A methionine on one of the target's helices offered a flexible, nonpolar side chain for the binder to rest against. The target was a PRD domain-containing protein from Bacillales, and the binder was a 69-residue minibinder with two helices joined by a loop.

Target sequence: MDKIELDERLALLQETEVITDKAVTVTVRTFERLARLLAKEDIVQGEMLFTHLSSAITRLERGEEIVGPSPEVLQQVKAAGYSDRTECEIAFIEQQYGNPLPDEEKNYLHLHYATVFQLNEGK

Starting binder: SDEVEKELKKELKKLGKALDKILREAAKEAAESGEGISEEDKARIRKLVQKEEKVEEAYMKELFKKADR

Co-folded model of the target and the binder:
Amino acid sequence: MDKIELDERLALLQETEVITDKAVTVTVRTFERLARLLAKEDIVQGEMLFTHLSSAITRLERGEEIVGPSPEVLQQVKAAGYSDRTECEIAFIEQQYGNPLPDEEKNYLHLHYATVFQLNEGK
Amino acid sequence: SDEVEKELKKELKKLGKALDKILREAAKEAAESGEGISEEDKARIRKLVQKEEKVEEAYMKELFKKADR
């Protein structure tokens, strides 16, 4: 997913009221940071992370419940060794959002960021 | 297995295209009618996003299956 594809999907999700204006802002800033970090314009499987993030921020703004991932899947993903790097990215997202994220959402971000790092970092 | 991972990746690609198509159709209908997006269309979009999320979790499980605990 590149910036053009991201902007188009987010605009459609916003126009259909599936996501909020805040969700668009946080998600765009997160894409820009990650694209710089990876030194890539096209993030392999980026649509998974950014569609999830925009939906999750919207649900949090609307007071809706976030159900966390399977503990089994989370444990498998954390064994891959991306946790410390992912925590840096979560801190950035919390800063852009303006509030802490619940543990359930942080756990999903561990899944998503490990996937992106695994697929985009030369292997 | 590698075949399961490939099948899930294909499914994700199909769901992504289906989501983009539904979003474009809903936005076009709202623009033509001037009535905004129907609650039926919003519910349909949310269900498709949920389905995509479930397939994504299954894909991530397969991707990291070889990573020992």

All structures and binding effects described here were computed, not measured. Each step made one or more swaps in the parent, the best binder up to that point.

## Step 1: E53→Q

E53, on the binder's second helix, only grazed target H52 and S55. Swapping it for glutamine left predicted binding about the same, and the parent stayed. Q53 still brushed H52, suggesting that the charge contributed little here.

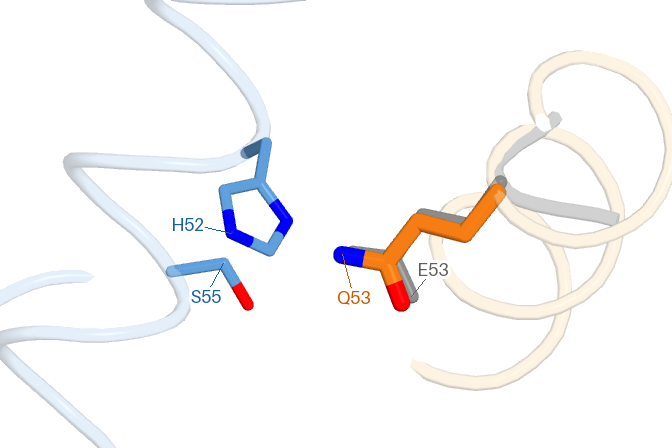
E53→Q is shown with the old side chain in gray, the new one in orange, and target H52 and S55 in blue. Throughout, dashed lines are the polar contacts of just the one model drawn; the text follows the consensus of the predictions, so the two can differ.

## Step 2: E56→A

A turn further along, binder E56 lay against target M48. Alanine was predicted to strengthen binding and was carried forward. A56 kept the same contact, so the gain probably came from removing a charge from beside the nonpolar methionine.

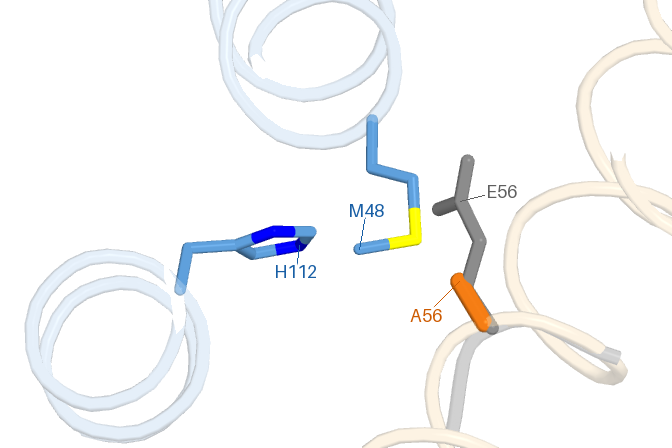
E56→A is shown with target M48 and H112.

## Step 3: K65→E

Near the binder's C-terminus, K65 made glancing contact with target Q76. Reversing its charge had little predicted effect and was not adopted. E65 was just as loosely engaged with Q76, as might be expected at an interface edge.

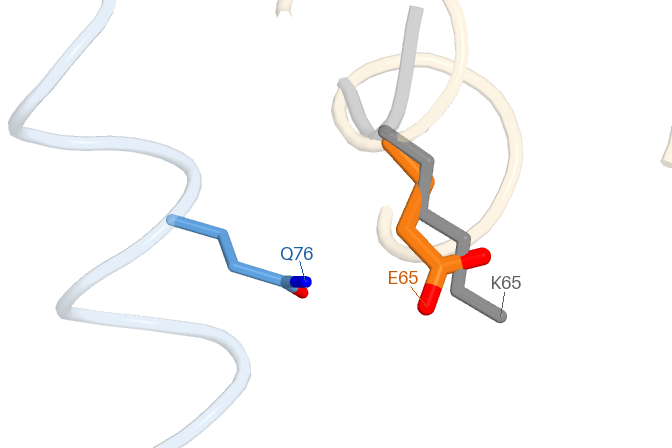
K65→E is shown beside target Q76.

## Step 4: F64→S

Binder F64, on the second helix, nestled among target V77, A80, A114, T115 and Q118. The swap to serine was predicted to weaken binding, so phenylalanine stayed. S64 hydrogen-bonded to target Q76, while binder L63 lost contact with target T115. A small polar group apparently could not replace a ring filling this largely nonpolar pocket.

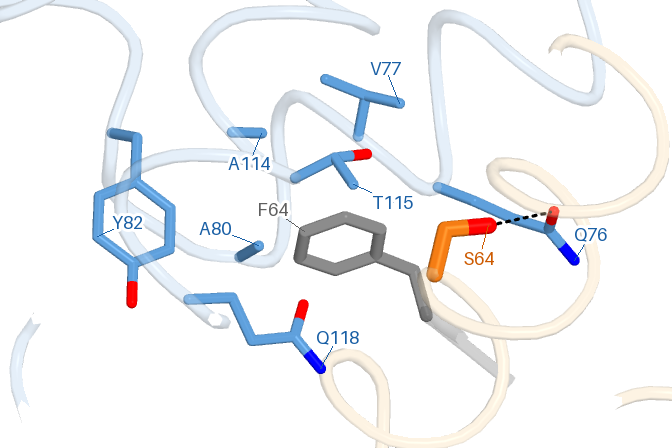
F64→S is shown among target Q76, V77, A80, Y82, A114, T115 and Q118.

## Step 5: I45→Y

Early in the binder's second helix, I45 rested on target T16 and V18. Tyrosine weakened predicted binding sharply and was dropped. Y45 touched target L13 and V18, but binder L23 lost target T16, and binder K42 lost its packing and salt bridge with target E17. The ring was probably too bulky, disturbing its neighbours' fit.

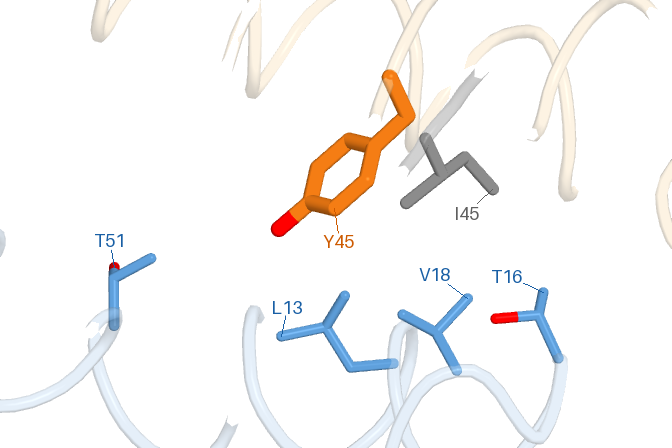
I45→Y is shown with target L13, T16, V18 and T51.

## Step 6: L63→Q

Binder L63 leaned on target T115 and L119 from the second helix. With glutamine, predicted binding hardly moved, and the parent stood. Q63 only skimmed that surface, but binder E57, M60 and F64 picked up packing, which may have offset the loss.

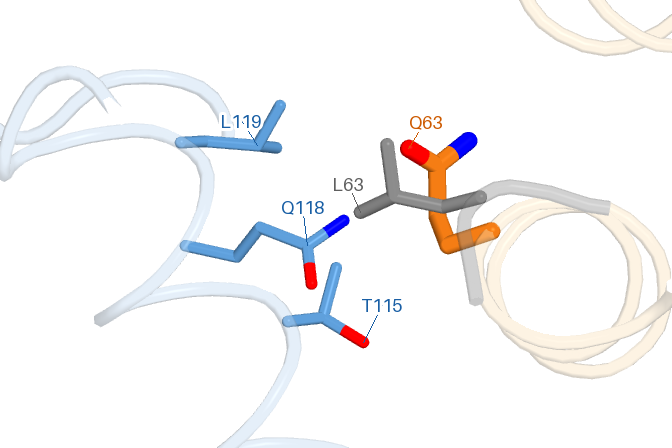
L63→Q is shown with target T115, Q118 and L119.

## Step 7: E52→D

Midway along the second helix, binder E52 brushed target M48. Shortening it to aspartate made no appreciable difference to predicted binding and was not kept. D52 grazed target T51 instead; neither acid seemed to contribute much.

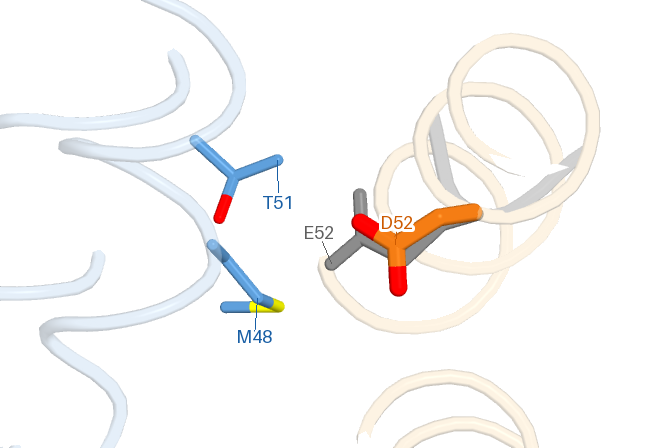
E52→D is shown with target M48 and T51.

## Step 8: L19→Q, R46→H, M60→E, F64→G

On the binder's first helix, L19 lightly touched target R9 and T51. On the second, R46 sat near the like-charged target R62, M60 lay on target L111, H112 and T115, and F64 filled its pocket. Together the swaps were predicted to weaken binding greatly and were discarded. No reliable bound arrangement emerged. Losing two large nonpolar side chains was a plausible cause, though no single swap could be blamed.

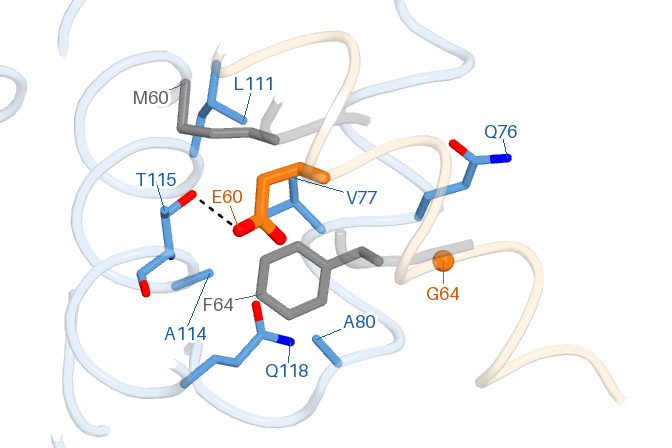
M60→E and F64→G are shown with target Q76, V77, A80, L111, A114, T115 and Q118.

## Step 9: L19→F, E53→K, A56→Y, M60→E

In the parent, L19 grazed target R9 and T51, while E53 hydrogen-bonded to target H52 and formed a salt bridge with target R59. Binder A56 and M60 covered target M48, L111, H112 and T115. A severe weakening of binding was predicted, and the parent stayed. The binder could not be placed with confidence, so contacts offered no explanation. M60→E, shared with step 8, was a suspect but was never tested alone.

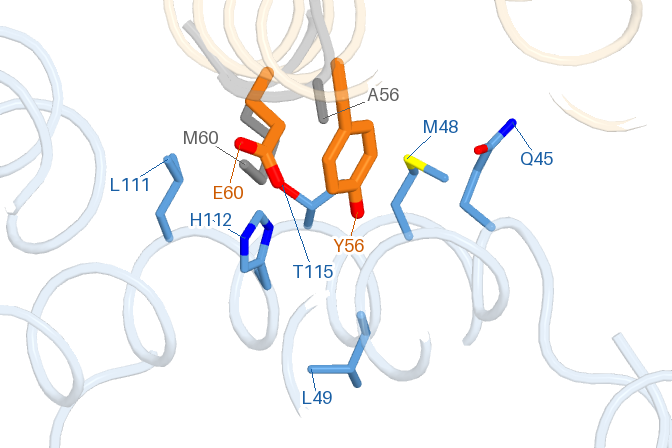
M60→E and A56→Y are shown with target Q45, M48, L49, L111, H112 and T115.

## Step 10: D20→L

From the binder's first helix, D20 formed a salt bridge with target R9. Leucine left predicted binding roughly level and was not taken up. L20 packed against R9, perhaps compensating for that bridge and for polar contacts lost by binder E53 and K61.

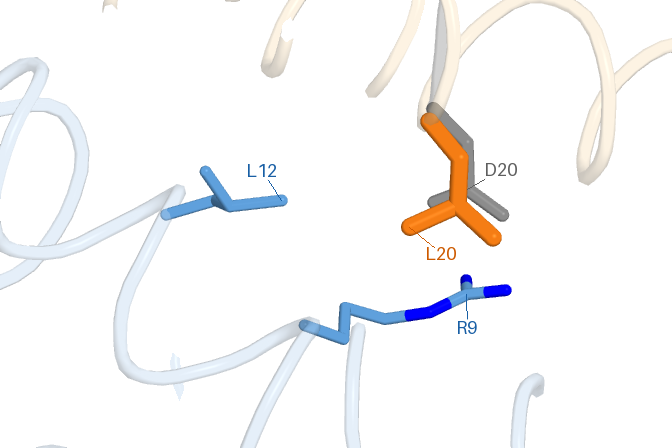
D20→L is shown with target R9 and L12.

## Step 11: A27→L

Binder A27, also on the first helix, scarcely reached target L12, E15 and T16. The swap was predicted to strengthen binding and entered the parent. L27 settled against those same residues, probably filling space that alanine had left empty. Binder L19 also gained packing on target R9, and binder Y59 on target Q45.

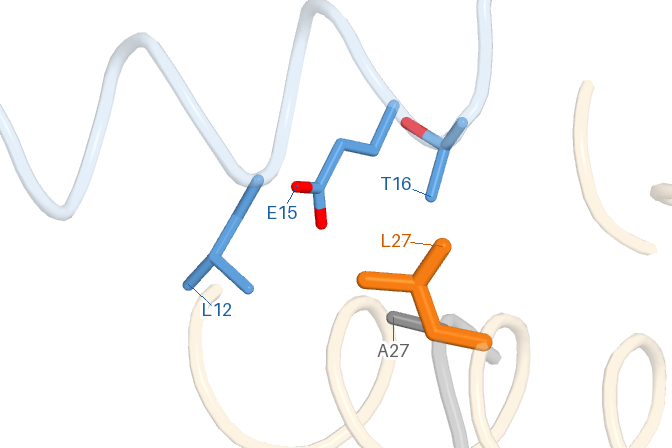
A27→L is shown with target L12, E15 and T16.

## Step 12: D68→N

At the end of the binder's second helix, D68 had no lasting contact with the target. Predicted binding was much the same with asparagine, so the parent was retained. N68 hydrogen-bonded to the backbone of target Q76, while binder Y59 lost target Q45, possibly an even trade.

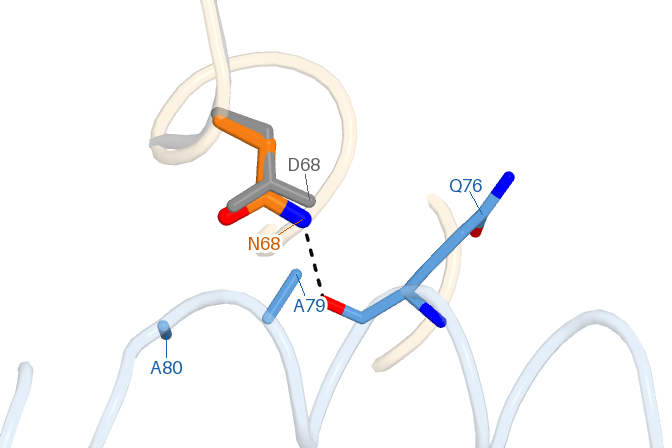
D68→N is shown with target Q76, A79 and A80.

## Step 13: R24→E

R24, on the binder's first helix, lay across target L12. Glutamate was predicted to weaken binding and was rejected. E24 still touched L12, so packing did not explain the result. Repulsion might: target E8 had formed a salt bridge with the arginine in the starting design.

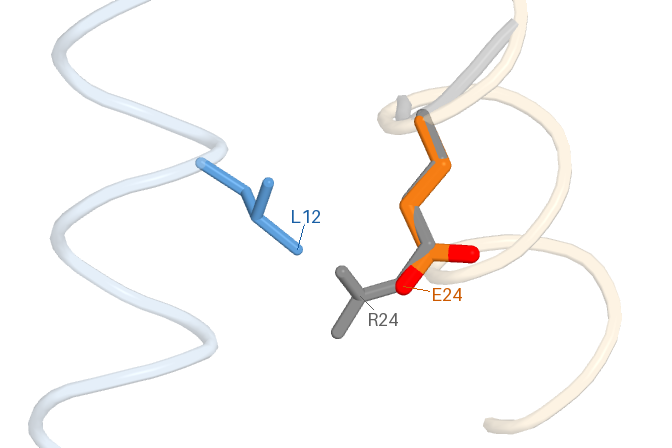
R24→E is shown beside target L12.

## Step 14: L27→E

Binder L27 covered target L12, E15 and T16. Predicted binding weakened with glutamate, and leucine stayed. E27 kept target L12, lost T16 and brought its negative charge close to E15. Repulsion and poorer packing probably both contributed.

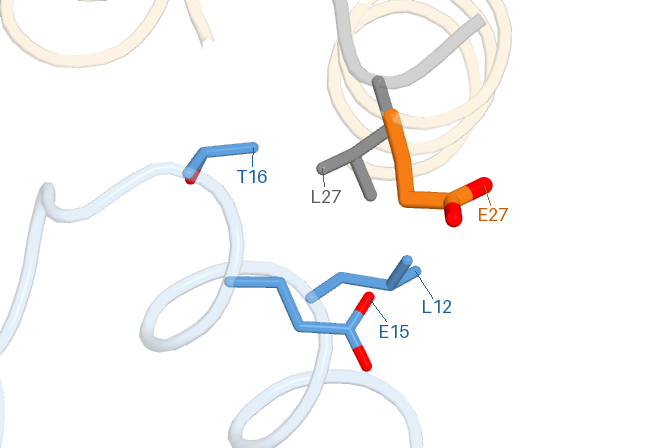
L27→E is shown with target L12, E15 and T16.

## Step 15: E52→F

In this parent, binder E52 rested on target T51. Phenylalanine was predicted neither to strengthen nor to weaken binding appreciably, and was left out. F52 spread over target E47, M48 and T51, but binder E57, L63 and F64 lost contacts further along the helix, which may have cancelled any benefit.

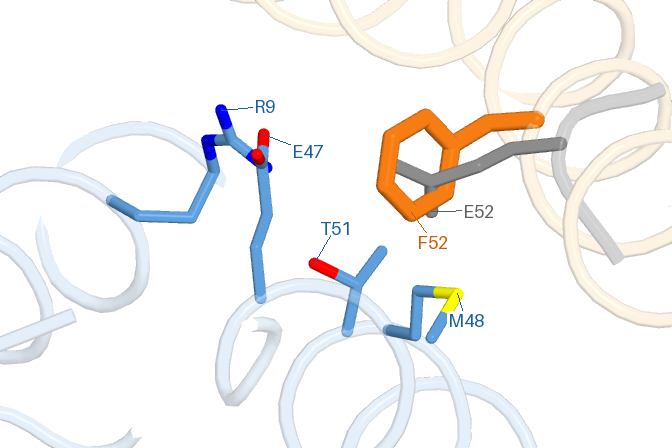
E52→F is shown with target R9, E47, M48 and T51.

## Step 16: L27→Y

The binder leucine lying on target L12, E15 and T16 was next swapped for tyrosine. This was predicted to weaken binding, and the parent stood. Y27 kept L12 and E15 but missed T16, and binder R24 came away from target L12. The larger, flat ring seemed to fit this patch less well than leucine.

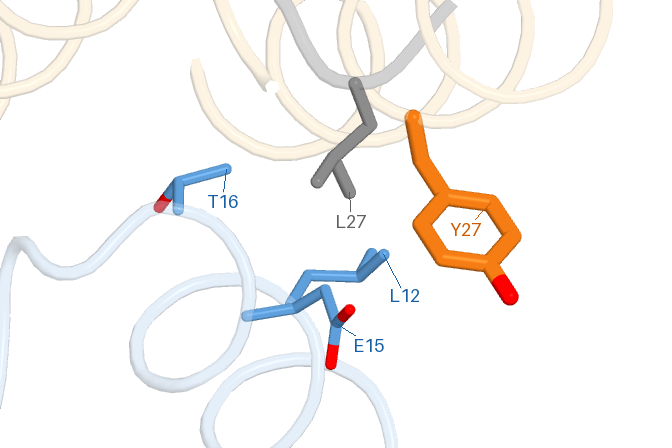
L27→Y is shown with target L12, E15 and T16.

## Step 17: L12→F, L23→E, A56→D, L63→Y

Binder L12 and A56 met target M48 from separate helices. Binder L23 sat on target L12, L13 and T16, and binder L63 on target T115 and L119. The combination was predicted to weaken binding by a wide margin and was abandoned.

F12 and D56 still touched target M48, and Y63 lay on target Q118 and L119. E23 hydrogen-bonded to the backbone of target L13, but its neighbours L19, D20 and L27 lost target contacts. Placing acids against nonpolar surfaces was the likely cost, although no swap was isolated.

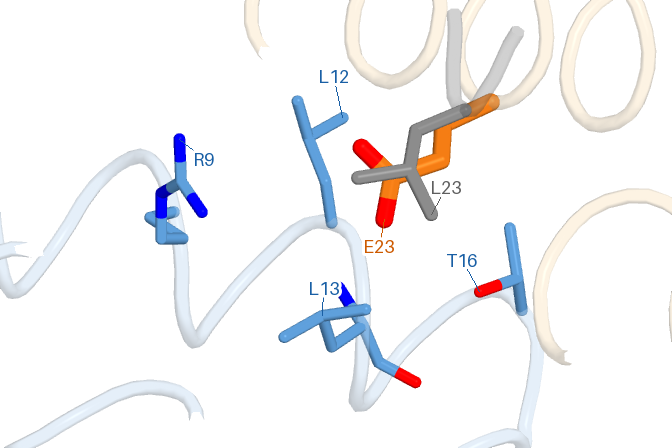
L23→E is shown with target R9, L12, L13 and T16.

## Step 18: V49→I, K61→Y, K65→E, D68→N

Along the binder's second helix, V49 skimmed target T51 and S55, K61 touched target V73, and K65 and D68 had no stable partners. The set was predicted to strengthen binding, and all four swaps were kept.

I49 packed against target T51, and Y61 spanned target E72, V73 and Q76. E65 merely brushed target Q76, while N68 hydrogen-bonded to that residue's backbone and touched target A79. Binder F64 also gained packing and a hydrogen bond from its own backbone to Q76. Since K65→E and D68→N had each been neutral in earlier parents, fuller packing by I49 and Y61 was a reasonable explanation, but the swaps may have acted jointly.

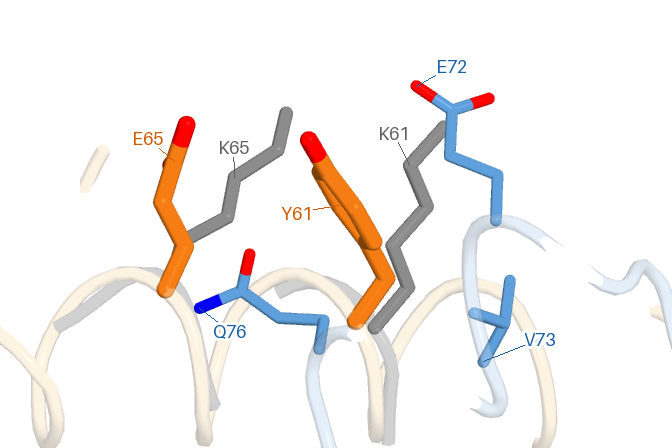
K61→Y and K65→E are shown with target E72, V73 and Q76.

## The resulting binder and the target's preferences

The best design came from step 18 and carried A27→L, V49→I, E56→A, K61→Y, K65→E and D68→N. It was predicted to bind far more strongly than the starting binder, with a confidently modelled interface.

Final binder: SDEVEKELKKELKKLGKALDKILREALKEAAESGEGISEEDKARIRKLIQKEEKVAEAYMYELFEKANR

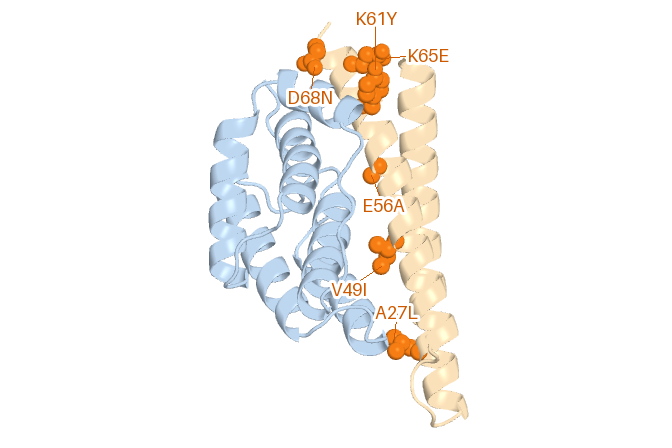
The whole final complex is shown with the target in pale blue, the binder in pale orange, and side chains that differ from the start as orange spheres.

The predictions favored nonpolar side chains sized to each patch. Around target L12, T16 and V18, binder L23, L27 and I45 carried the interface. Position 27 did better with leucine than with alanine, glutamate or tyrosine, and position 45 much better with isoleucine than with tyrosine. Against target M48, alanine was preferred to glutamate at binder position 56. Further along, the best design placed M60 on target L111, H112 and T115, Y61 across target V73, and the ring of F64 between target V77 and A114.

Binder positions 20, 52, 53, 63, 65 and 68 tolerated the single swaps tried, and a new hydrogen bond did not by itself ensure a predicted gain. The predictions argued against shrinking F64, crowding positions 27 or 45 with tyrosine, and putting acids at positions 24, 27 or 56. On the weaker evidence of combined swaps, they also disfavored acids at positions 23 and 60.